# Mutating a minibinder against a NUDIX domain-containing protein

The target is a NUDIX domain-containing protein from Sphingomonadaceae.

Target sequence: MHPIHLLYRLAQTVRGVYWRVVRPKVYGAKLLVRNRQSEVLLIRHSYGRSDLYMLPGGGIKRGETALDAARRELREEVGCRAEELALLGKYLDTSKGARNHVSVFTATTHDQPQIDGREIVEATFFPVTDLPANASTASRRRVAEMLGEAEIDGRW

Starting binder: MSEEEYIKLLKEILELLKEIAKLLDEIIKELEKINKKEKKGEDTSKEIKELEKLVEETEKKLGEVEDTAQKINSKIWFANN

Predicted starting complex, target first:
Amino acid sequence: MHPIHLLYRLAQTVRGVYWRVVRPKVYGAKLLVRNRQSEVLLIRHSYGRSDLYMLPGGGIKRGETALDAARRELREEVGCRAEELALLGKYLDTSKGARNHVSVFTATTHDQPQIDGREIVEATFFPVTDLPANASTASRRRVAEMLGEAEIDGRW
Amino acid sequence: MSEEEYIKLLKEILELLKEIAKLLDEIIKELEKINKKEKKGEDTSKEIKELEKLVEETEKKLGEVEDTAQKINSKIWFANN
């Protein structure tokens, strides 16, 4: 292989990494988890919009399906096993020019939340008919979609 | 993401960039050897193989930078959405 071809290959790699770092795409999974009382699990982070309750979830790792990521994230964030995992819908967030792709799953759990207290400061079940005032708009829409009270249109 | 975790991830990226800089220095040295040997009509097979190795190592480190940067972006998104 000529040295110039190796340098060209490296330059292409640098260029690709640069663009993917400065224009990232998030691929992730979130969960609508219910307990036996049909209450939905919401969490609060220690950072970001820490004033809001949101759905648990996180990014999809290399070689992982969205479903596997959902199961893993629930266990990592709140120590719960997801049962009856089913895809509710796929969503695109285009705010601020982003192209963030999120798969949302419904699930049940029989476990009680066990949080780490570092990234997640609260994990609480709420009646689907009495969500906290500071539940995020996206979480409210997902709950309404799960209940059949809103159409799933793929917008986050 | 806690401020502590954010700083840790940024420090990880900084260390990876330092390693990449060292690899780039080694690549430059191999290119200089190749140039000198070509002017003398000497065989450069050994230097080209070393250059391939260095390029591969550099690409691996760049991938690690990308993976770490993506972790930061993902954690930020999920804490706001």
């Amino acid at each position: 292989m000529h040295p110039i071809h190796l340098l060209y290959r490296l330059a292409q790699t640098v260029r690709g990494v640069y663009w993917r770092v400065v224009r990232p795409k998030v691929y992730g999974a979130k969960l609508l988890v219910r307990n036996r009382q049909s209450e939905v699990l919401l969490i609060r982070h220690s950072y970001g919009r820490s004033d809001l309750y949101m759905l648990p979830g996180g990014g999809i790792k290399r070689g992982e399906t969205a479903l596997d990521a959902a199961r893993r994230e629930l266990r990592e964030e709140v120590g719960c096993r997801a049962e009856e995992l089913a895809l509710l819908g796929k969503y695109l967030d285009t705010s601020k020019g982003a192209r963030n792709h999120v798969s949302v799953f419904t699930a049940t759990t029989h476990d009680q939340p066990q949080i780490d207290g570092r990234e997640i400061v609260e994990a609480t079940f709420f009646p689907v008919t009495d969500l906290p005032a500071n539940a995020s708009t996206a979480s409210r829409r997902r709950v309404a979609e799960m209940l059949g009270e809103a159409e799933i249109d793929g917008r986050w | 993401m806690s401020e502590e975790e954010y700083i840790k991830l940024l420090k990880e990226i900084l260390e990876l960039l330092k390693e990449i800089a060292k690899l780039l220095d080694e690549i430059i040295k191999e290119l200089e050897k190749i140039n000198k040997k070509e002017k003398k009509g000497e065989d450069t097979s050994k230097e080209i193989k070393e250059l391939e190795k260095l390029v591969e190592e550099t690409e691996k480190k760049l991938g690690e930078v990308e993976d770490t940067a993506q972790k930061i972006n993902s954690k930020i998104w999920f804490a706001n959405n």

All structures and binding effects here are computed, not measured, and may be mistaken.

## 1. E56N and N73H

Problem: Binder Glu56 grazes target Arg9, and binder Asn73 rests on target Pro24. If E56N and N73H were made, would binding suffer?

Solution: No, predicted binding improves, and both mutations are kept. Asn56 hydrogen-bonds to Arg9, while His73 keeps Pro24 and hydrogen-bonds to the backbone of target Val21. Either bond could explain the gain.

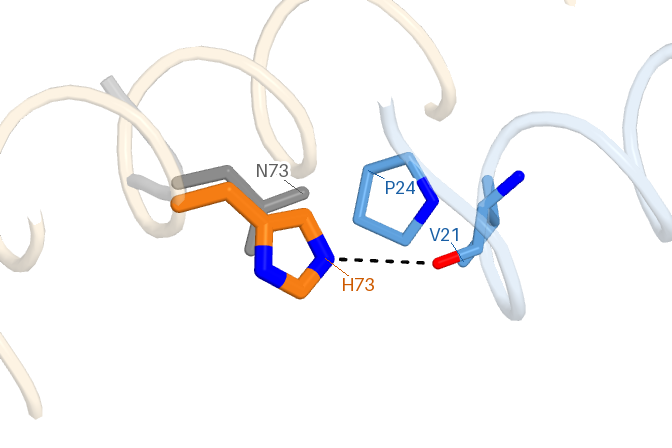
N73H, old side chain gray and new orange, with target Val21 and Pro24 in blue. Each close-up shows one of several predicted models, with close polar atoms joined by dashes; some don't hold up in repeat predictions, and the text doesn't count them.

## 2. E59R and A79Y

Problem: Binder Glu59 salt-bridges target Arg9, and binder Ala79 touches target His45 and Tyr47. How does the E59R/A79Y mutant compare with the best design so far?

Solution: Its predicted affinity falls short. Tyr79 adds contact with target Glu119, but Arg59 puts a positive charge beside Arg9, which also loses its bond to binder Asn56. Repulsion plausibly contributes.

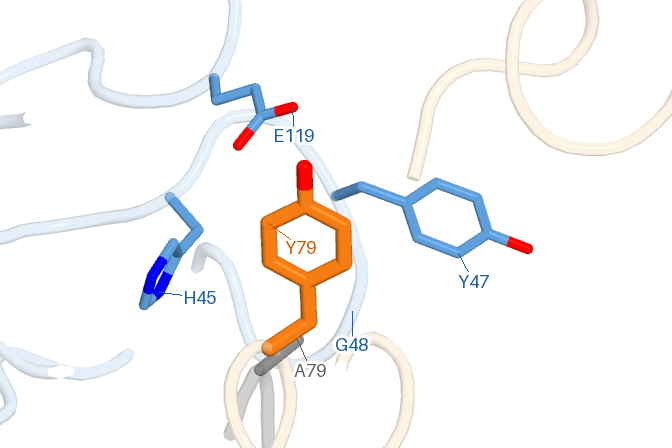
A79Y with target His45, Tyr47 and Glu119.

## 3. E59R and K75Y

Problem: Binder Glu59 and Lys75 form salt bridges with target Arg9 and Glu119, respectively. Does E59R with K75Y hurt or help?

Solution: It hurts predicted binding. Both bridges disappear, and Arg59 again faces a like charge. Tyr75 leans on target Tyr47, apparently too little to compensate.

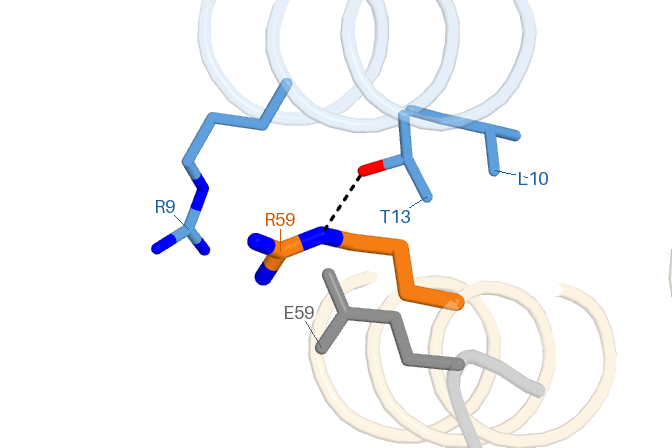
E59R with target Arg9, Leu10 and Thr13.

## 4. N56W and E66Y

Problem: Binder Asn56 hydrogen-bonds to target Arg9, and binder Glu66 salt-bridges target Arg20. Would the N56W/E66Y mutant bind less well than the best design so far?

Solution: Yes, far less well, by prediction. Trp56 hardly reaches Arg9, and Tyr66 lies against Arg20 without pairing charges. Trading two polar interactions for bulk is the likely cost.

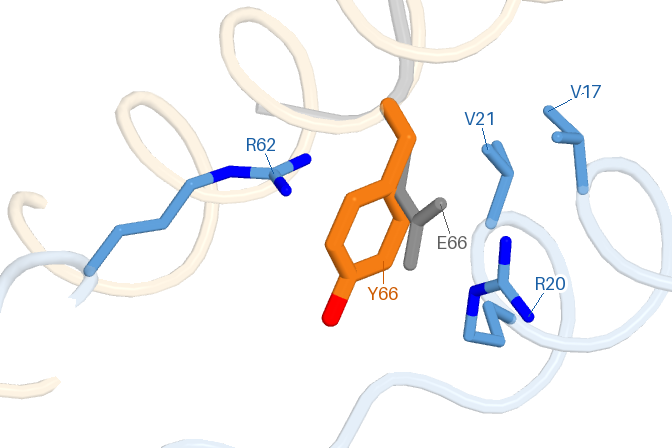
E66Y with target Val17, Arg20 and Val21.

## 5. M1E and F78S

Problem: Binder Met1 touches target Tyr47, and binder Phe78 covers target Val26, Gly28, Lys30, Gly57 and Gly58. Is binding better after M1E and F78S?

Solution: No, it is predicted to be much worse. Glu1 has no steady contact, and Ser78 only skims the target. Glycines leave backbone exposed, which a flat ring probably covers better than serine.

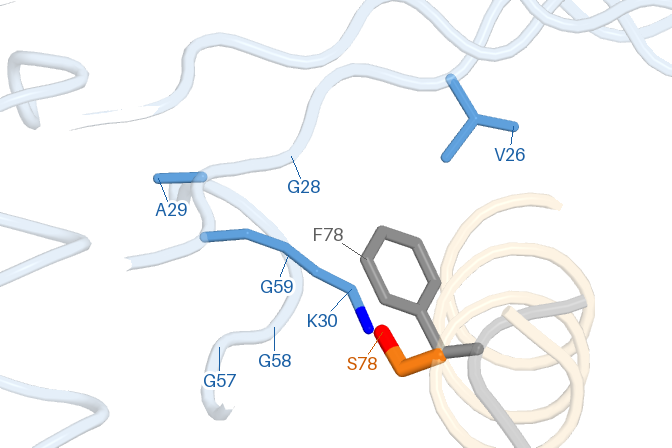
F78S with target Gly28, Lys30, Gly57 and Gly58.

## 6. F78Y and N80L

Problem: Binder Phe78 occupies that glycine-rich patch, while binder Asn80 brushes target Arg49. Are F78Y and N80L together a help, a hindrance or neither?

Solution: A predicted hindrance. Leu80 reaches target Lys96, but Tyr78 loses target Val26, and binder Lys75 loses its salt bridge. The added hydroxyl may fit poorly, though Leu80 could be responsible.

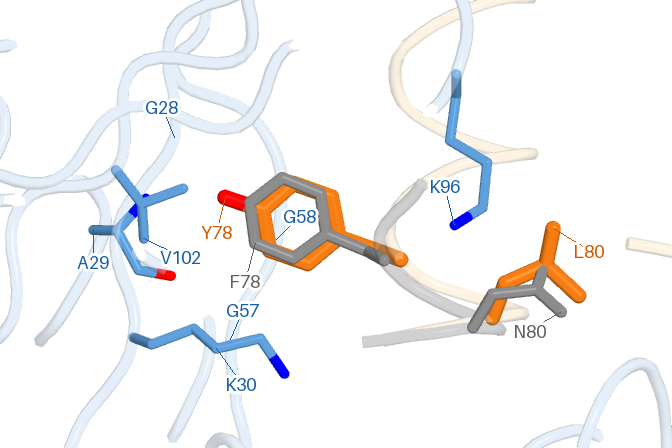
F78Y and N80L with target Gly28, Lys30 and Lys96.

## 7. N56Q and N81I

Problem: Binder Asn56 hydrogen-bonds to target Arg9, and binder Asn81's backbone to target Lys30. Would binding suffer with N56Q and N81I?

Solution: Yes, modelled binding suffers greatly. Gln56 loses the bond. Ile81 settles against target Lys30 and Trp156, perhaps displacing the binder's aromatic rings: Phe78 loses Lys30, and Trp77 loses Trp156.

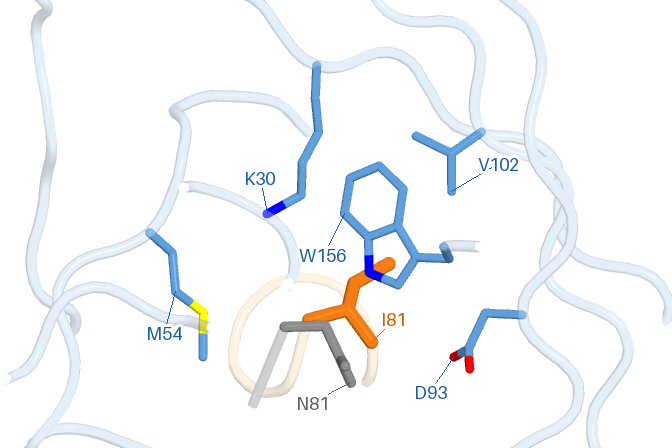
N81I with target Lys30 and Trp156.

## 8. E64Q

Problem: Binder Glu64, on the second helix, makes no lasting target contact. How does the E64Q mutant compare with the best design so far?

Solution: Their predicted affinities match closely, and the mutation is not kept. Gln64 also lacks a partner, so this charge probably matters little.

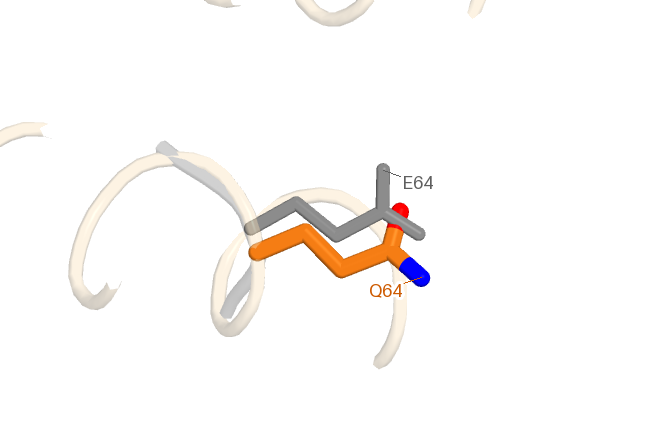
E64Q, with no target residue near enough to draw.

## 9. E59Y and A79N

Problem: Binder Glu59 bonds with target Arg9 and Thr13, and binder Ala79 nestles against target His45 and Tyr47. Do E59Y and A79N hurt or help?

Solution: They hurt predicted binding badly. No reliable bound structure emerges, so the cause is uncertain, although tyrosine cannot preserve the salt bridge.

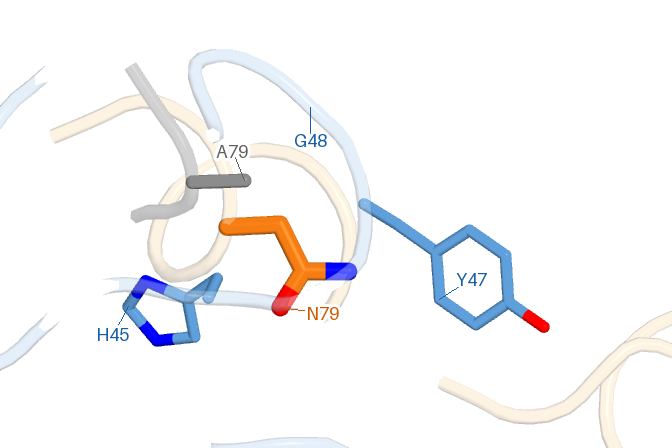
A79N with target His45, Tyr47 and Gly48.

## 10. V55L and Q70S

Problem: Binder Val55 lightly touches target Leu6 and Leu10, as binder Gln70 does target Pro24 and Lys25. Would the V55L/Q70S mutant bind less well?

Solution: Yes, it is expected to bind far less well. Leu55 packs against both leucines, while Ser70 loses touch with the target. These contacts do not explain so large a drop.

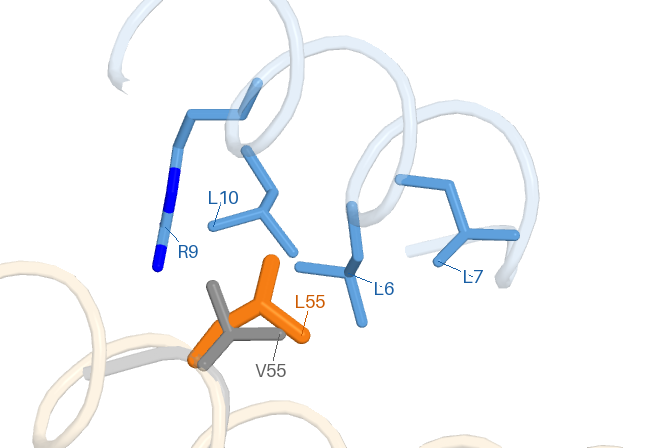
V55L with target Leu6, Arg9 and Leu10.

## 11. S2P

Problem: Binder Ser2, in the opening loop, grazes target Tyr47. Is binding better after S2P, or not?

Solution: Not better; predicted binding is about unchanged, so serine stays. Pro2 rests on target Tyr47 and Glu119, contacts that seem to add little.

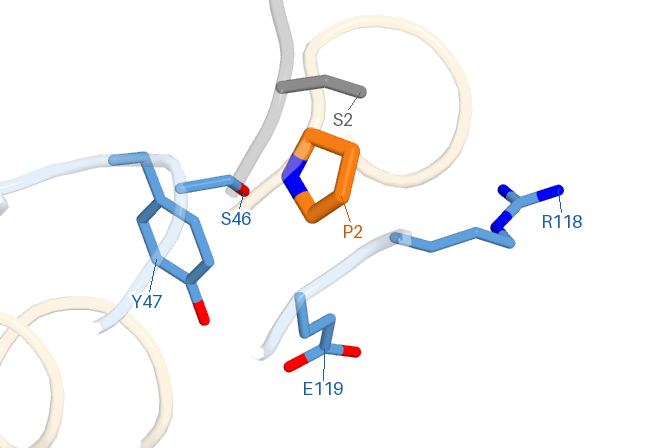
S2P with target Tyr47 and Glu119.

## 12. L51W and F78I

Problem: Binder Leu51 meets target Pro3 and Leu6, and binder Phe78 covers the glycine-rich patch. What is the verdict on L51W with F78I?

Solution: A major predicted hindrance, with no dependable placement on the target. Tryptophan may crowd the target's helix, or branched isoleucine may replace a flat ring poorly.

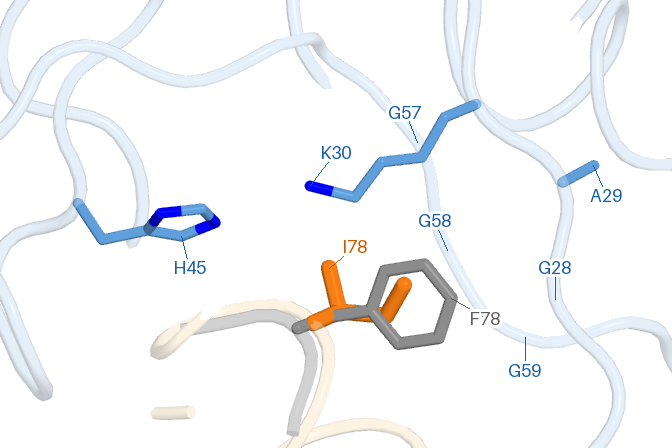
F78I with target Gly28, Lys30, Gly57 and Gly58.

## 13. L62R

Problem: Binder Leu62 sits against Val14 and Val17 on the target's helix. If L62R were made, would binding suffer?

Solution: Yes, predicted binding suffers severely, and the complex cannot be modelled confidently. This lone mutation probably forces a long, charged side chain into a nonpolar seam.

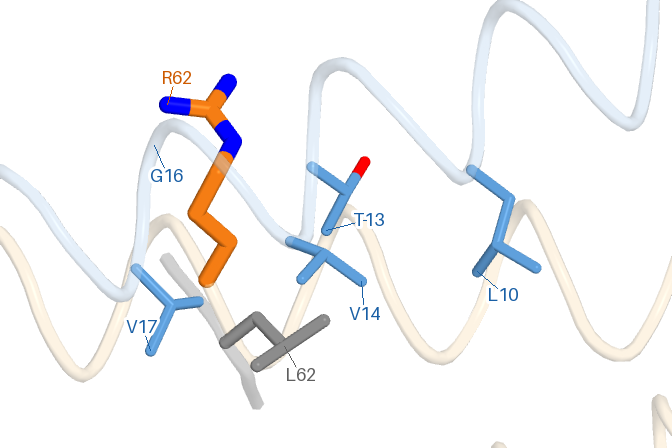
L62R with target Thr13, Val14 and Val17.

## 14. E66A

Problem: Binder Glu66 lies against target Arg20 and salt-bridges it. How does the E66A mutant compare with the best design so far?

Solution: It comes out ahead in predicted affinity and is carried forward. Ala66 contacts target Val17 and Arg20, while binder Asp67 takes over the salt bridge. A small, helix-favoring side chain likely suits this spot when a neighbor supplies the charge.

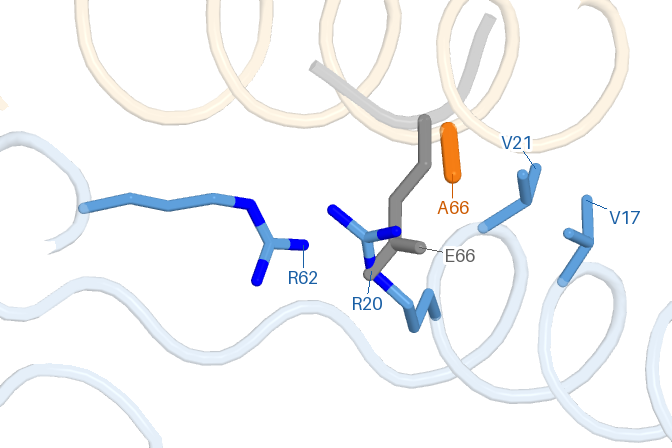
E66A with target Val17 and Arg20.

## 15. E59A and A66E

Problem: Binder Glu59 bonds with target Arg9 and Thr13, and binder Ala66 touches target Val17 and Arg20. Do E59A and A66E hurt or help?

Solution: They sharply hurt computed binding. Glu66 reclaims Arg20 from binder Asp67, undoing the previous change. Ala59 loses both a salt bridge and a hydrogen bond, probably deepening the loss.

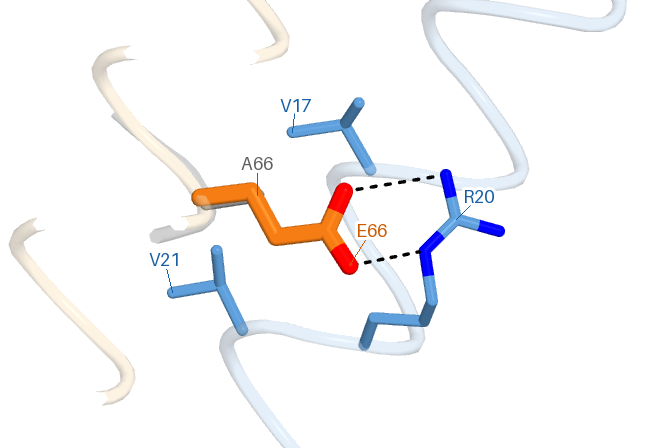
A66E with target Val17, Arg20 and Val21.

## 16. A66D and F78Y

Problem: Binder Ala66 meets target Val17 and Arg20, while binder Phe78 touches target Val26 and the nearby glycines. Would the A66D/F78Y mutant bind less well?

Solution: Yes, less well, by prediction. Asp66 takes the Arg20 bridge from binder Asp67, and Tyr78 loses target Val26 and Gly28. Either change may be at fault.

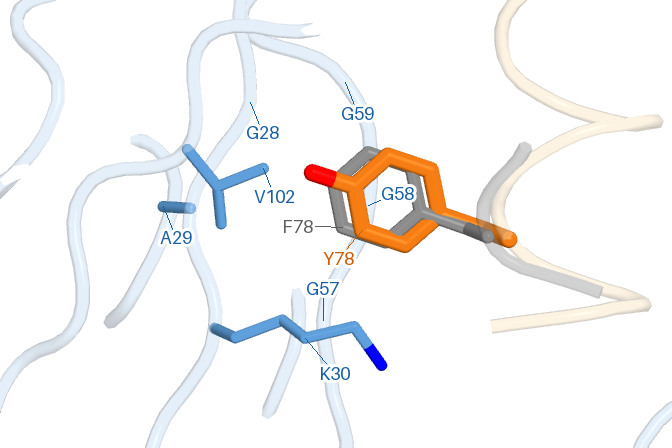
F78Y with target Gly28, Lys30, Gly57 and Gly58.

## 17. G63K and Q70T

Problem: Binder Gly63 skims target Val17 and Arg20. Binder Gln70 touches target Pro24 and hydrogen-bonds to target Lys25's backbone. Is binding better after G63K and Q70T?

Solution: Yes, predicted binding is better, and both are kept. Neither new residue does more than brush the target, so their contacts offer little explanation. Replacing flexible glycine may steady the helix. Elsewhere, target Glu119 trades its bridge with binder Lys75 for a bond to binder Met1's backbone.

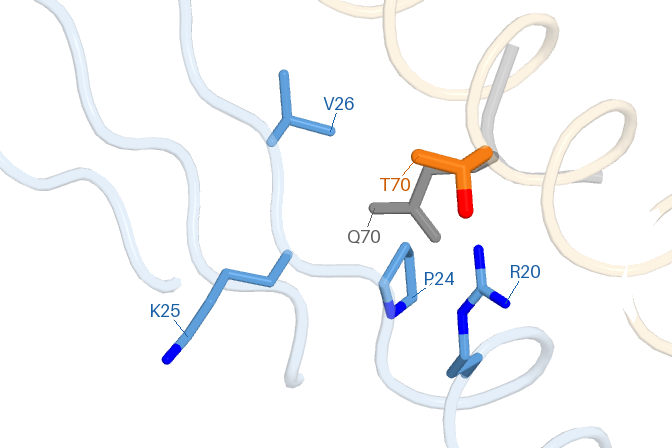
Q70T with target Arg20, Pro24, Lys25 and Val26.

## 18. S2P and K8R

Problem: Binder Ser2 grazes target Tyr47 and Glu119, while binder Lys8 has no steady target contact. Are S2P and K8R a help, a hindrance or neither?

Solution: Neither, by prediction, so they are dropped. Pro2 packs against both residues and binder Lys75 regains Glu119, but binder Met1 loses its bond there. Arg8 finds no partner. These exchanges may roughly cancel.

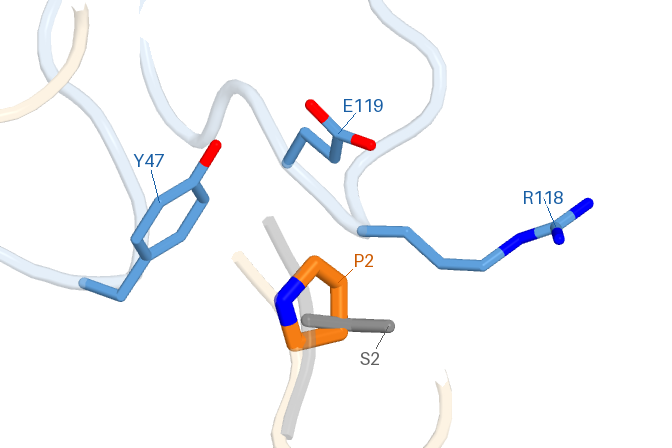
S2P with target Tyr47, Arg118 and Glu119.

## What this target wants

The best design overall carries E56N, G63K, E66A, Q70T and N73H, and is predicted to bind far better than the start.

Final binder: MSEEEYIKLLKEILELLKEIAKLLDEIIKELEKINKKEKKGEDTSKEIKELEKLVNETEKKLKEVADTATKIHSKIWFANN

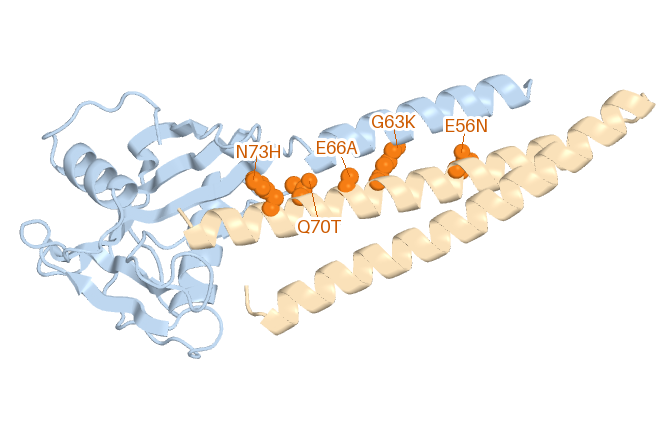
The final complex, target pale blue and binder pale orange, with side chains changed from the start as orange spheres.

Along the target's helix, the predictions favor a nonpolar binder face including Leu51, Leu62 and a small Ala66. Polar partners flank it: binder Asn56 and Glu59 for target Arg9, and binder Asp67 for target Arg20. Binder Lys63 and Thr70 are supported only as a pair, as are Asn56 and His73, which ends up against target Pro24 and Val26, bonded to target Asn100.

On the target's strands, the predictions favor binder Phe78 over the glycines, with a small Ala79 alongside, though every replacement there came with a second mutation. Binder Trp77, never mutated, contacts target Asp93, Asn100, Val102 and Trp156.

The clearest thing to avoid is arginine at binder position 62. Paired mutations also argue against removing Glu59, enlarging Asn56 or Ala66, and replacing Phe78.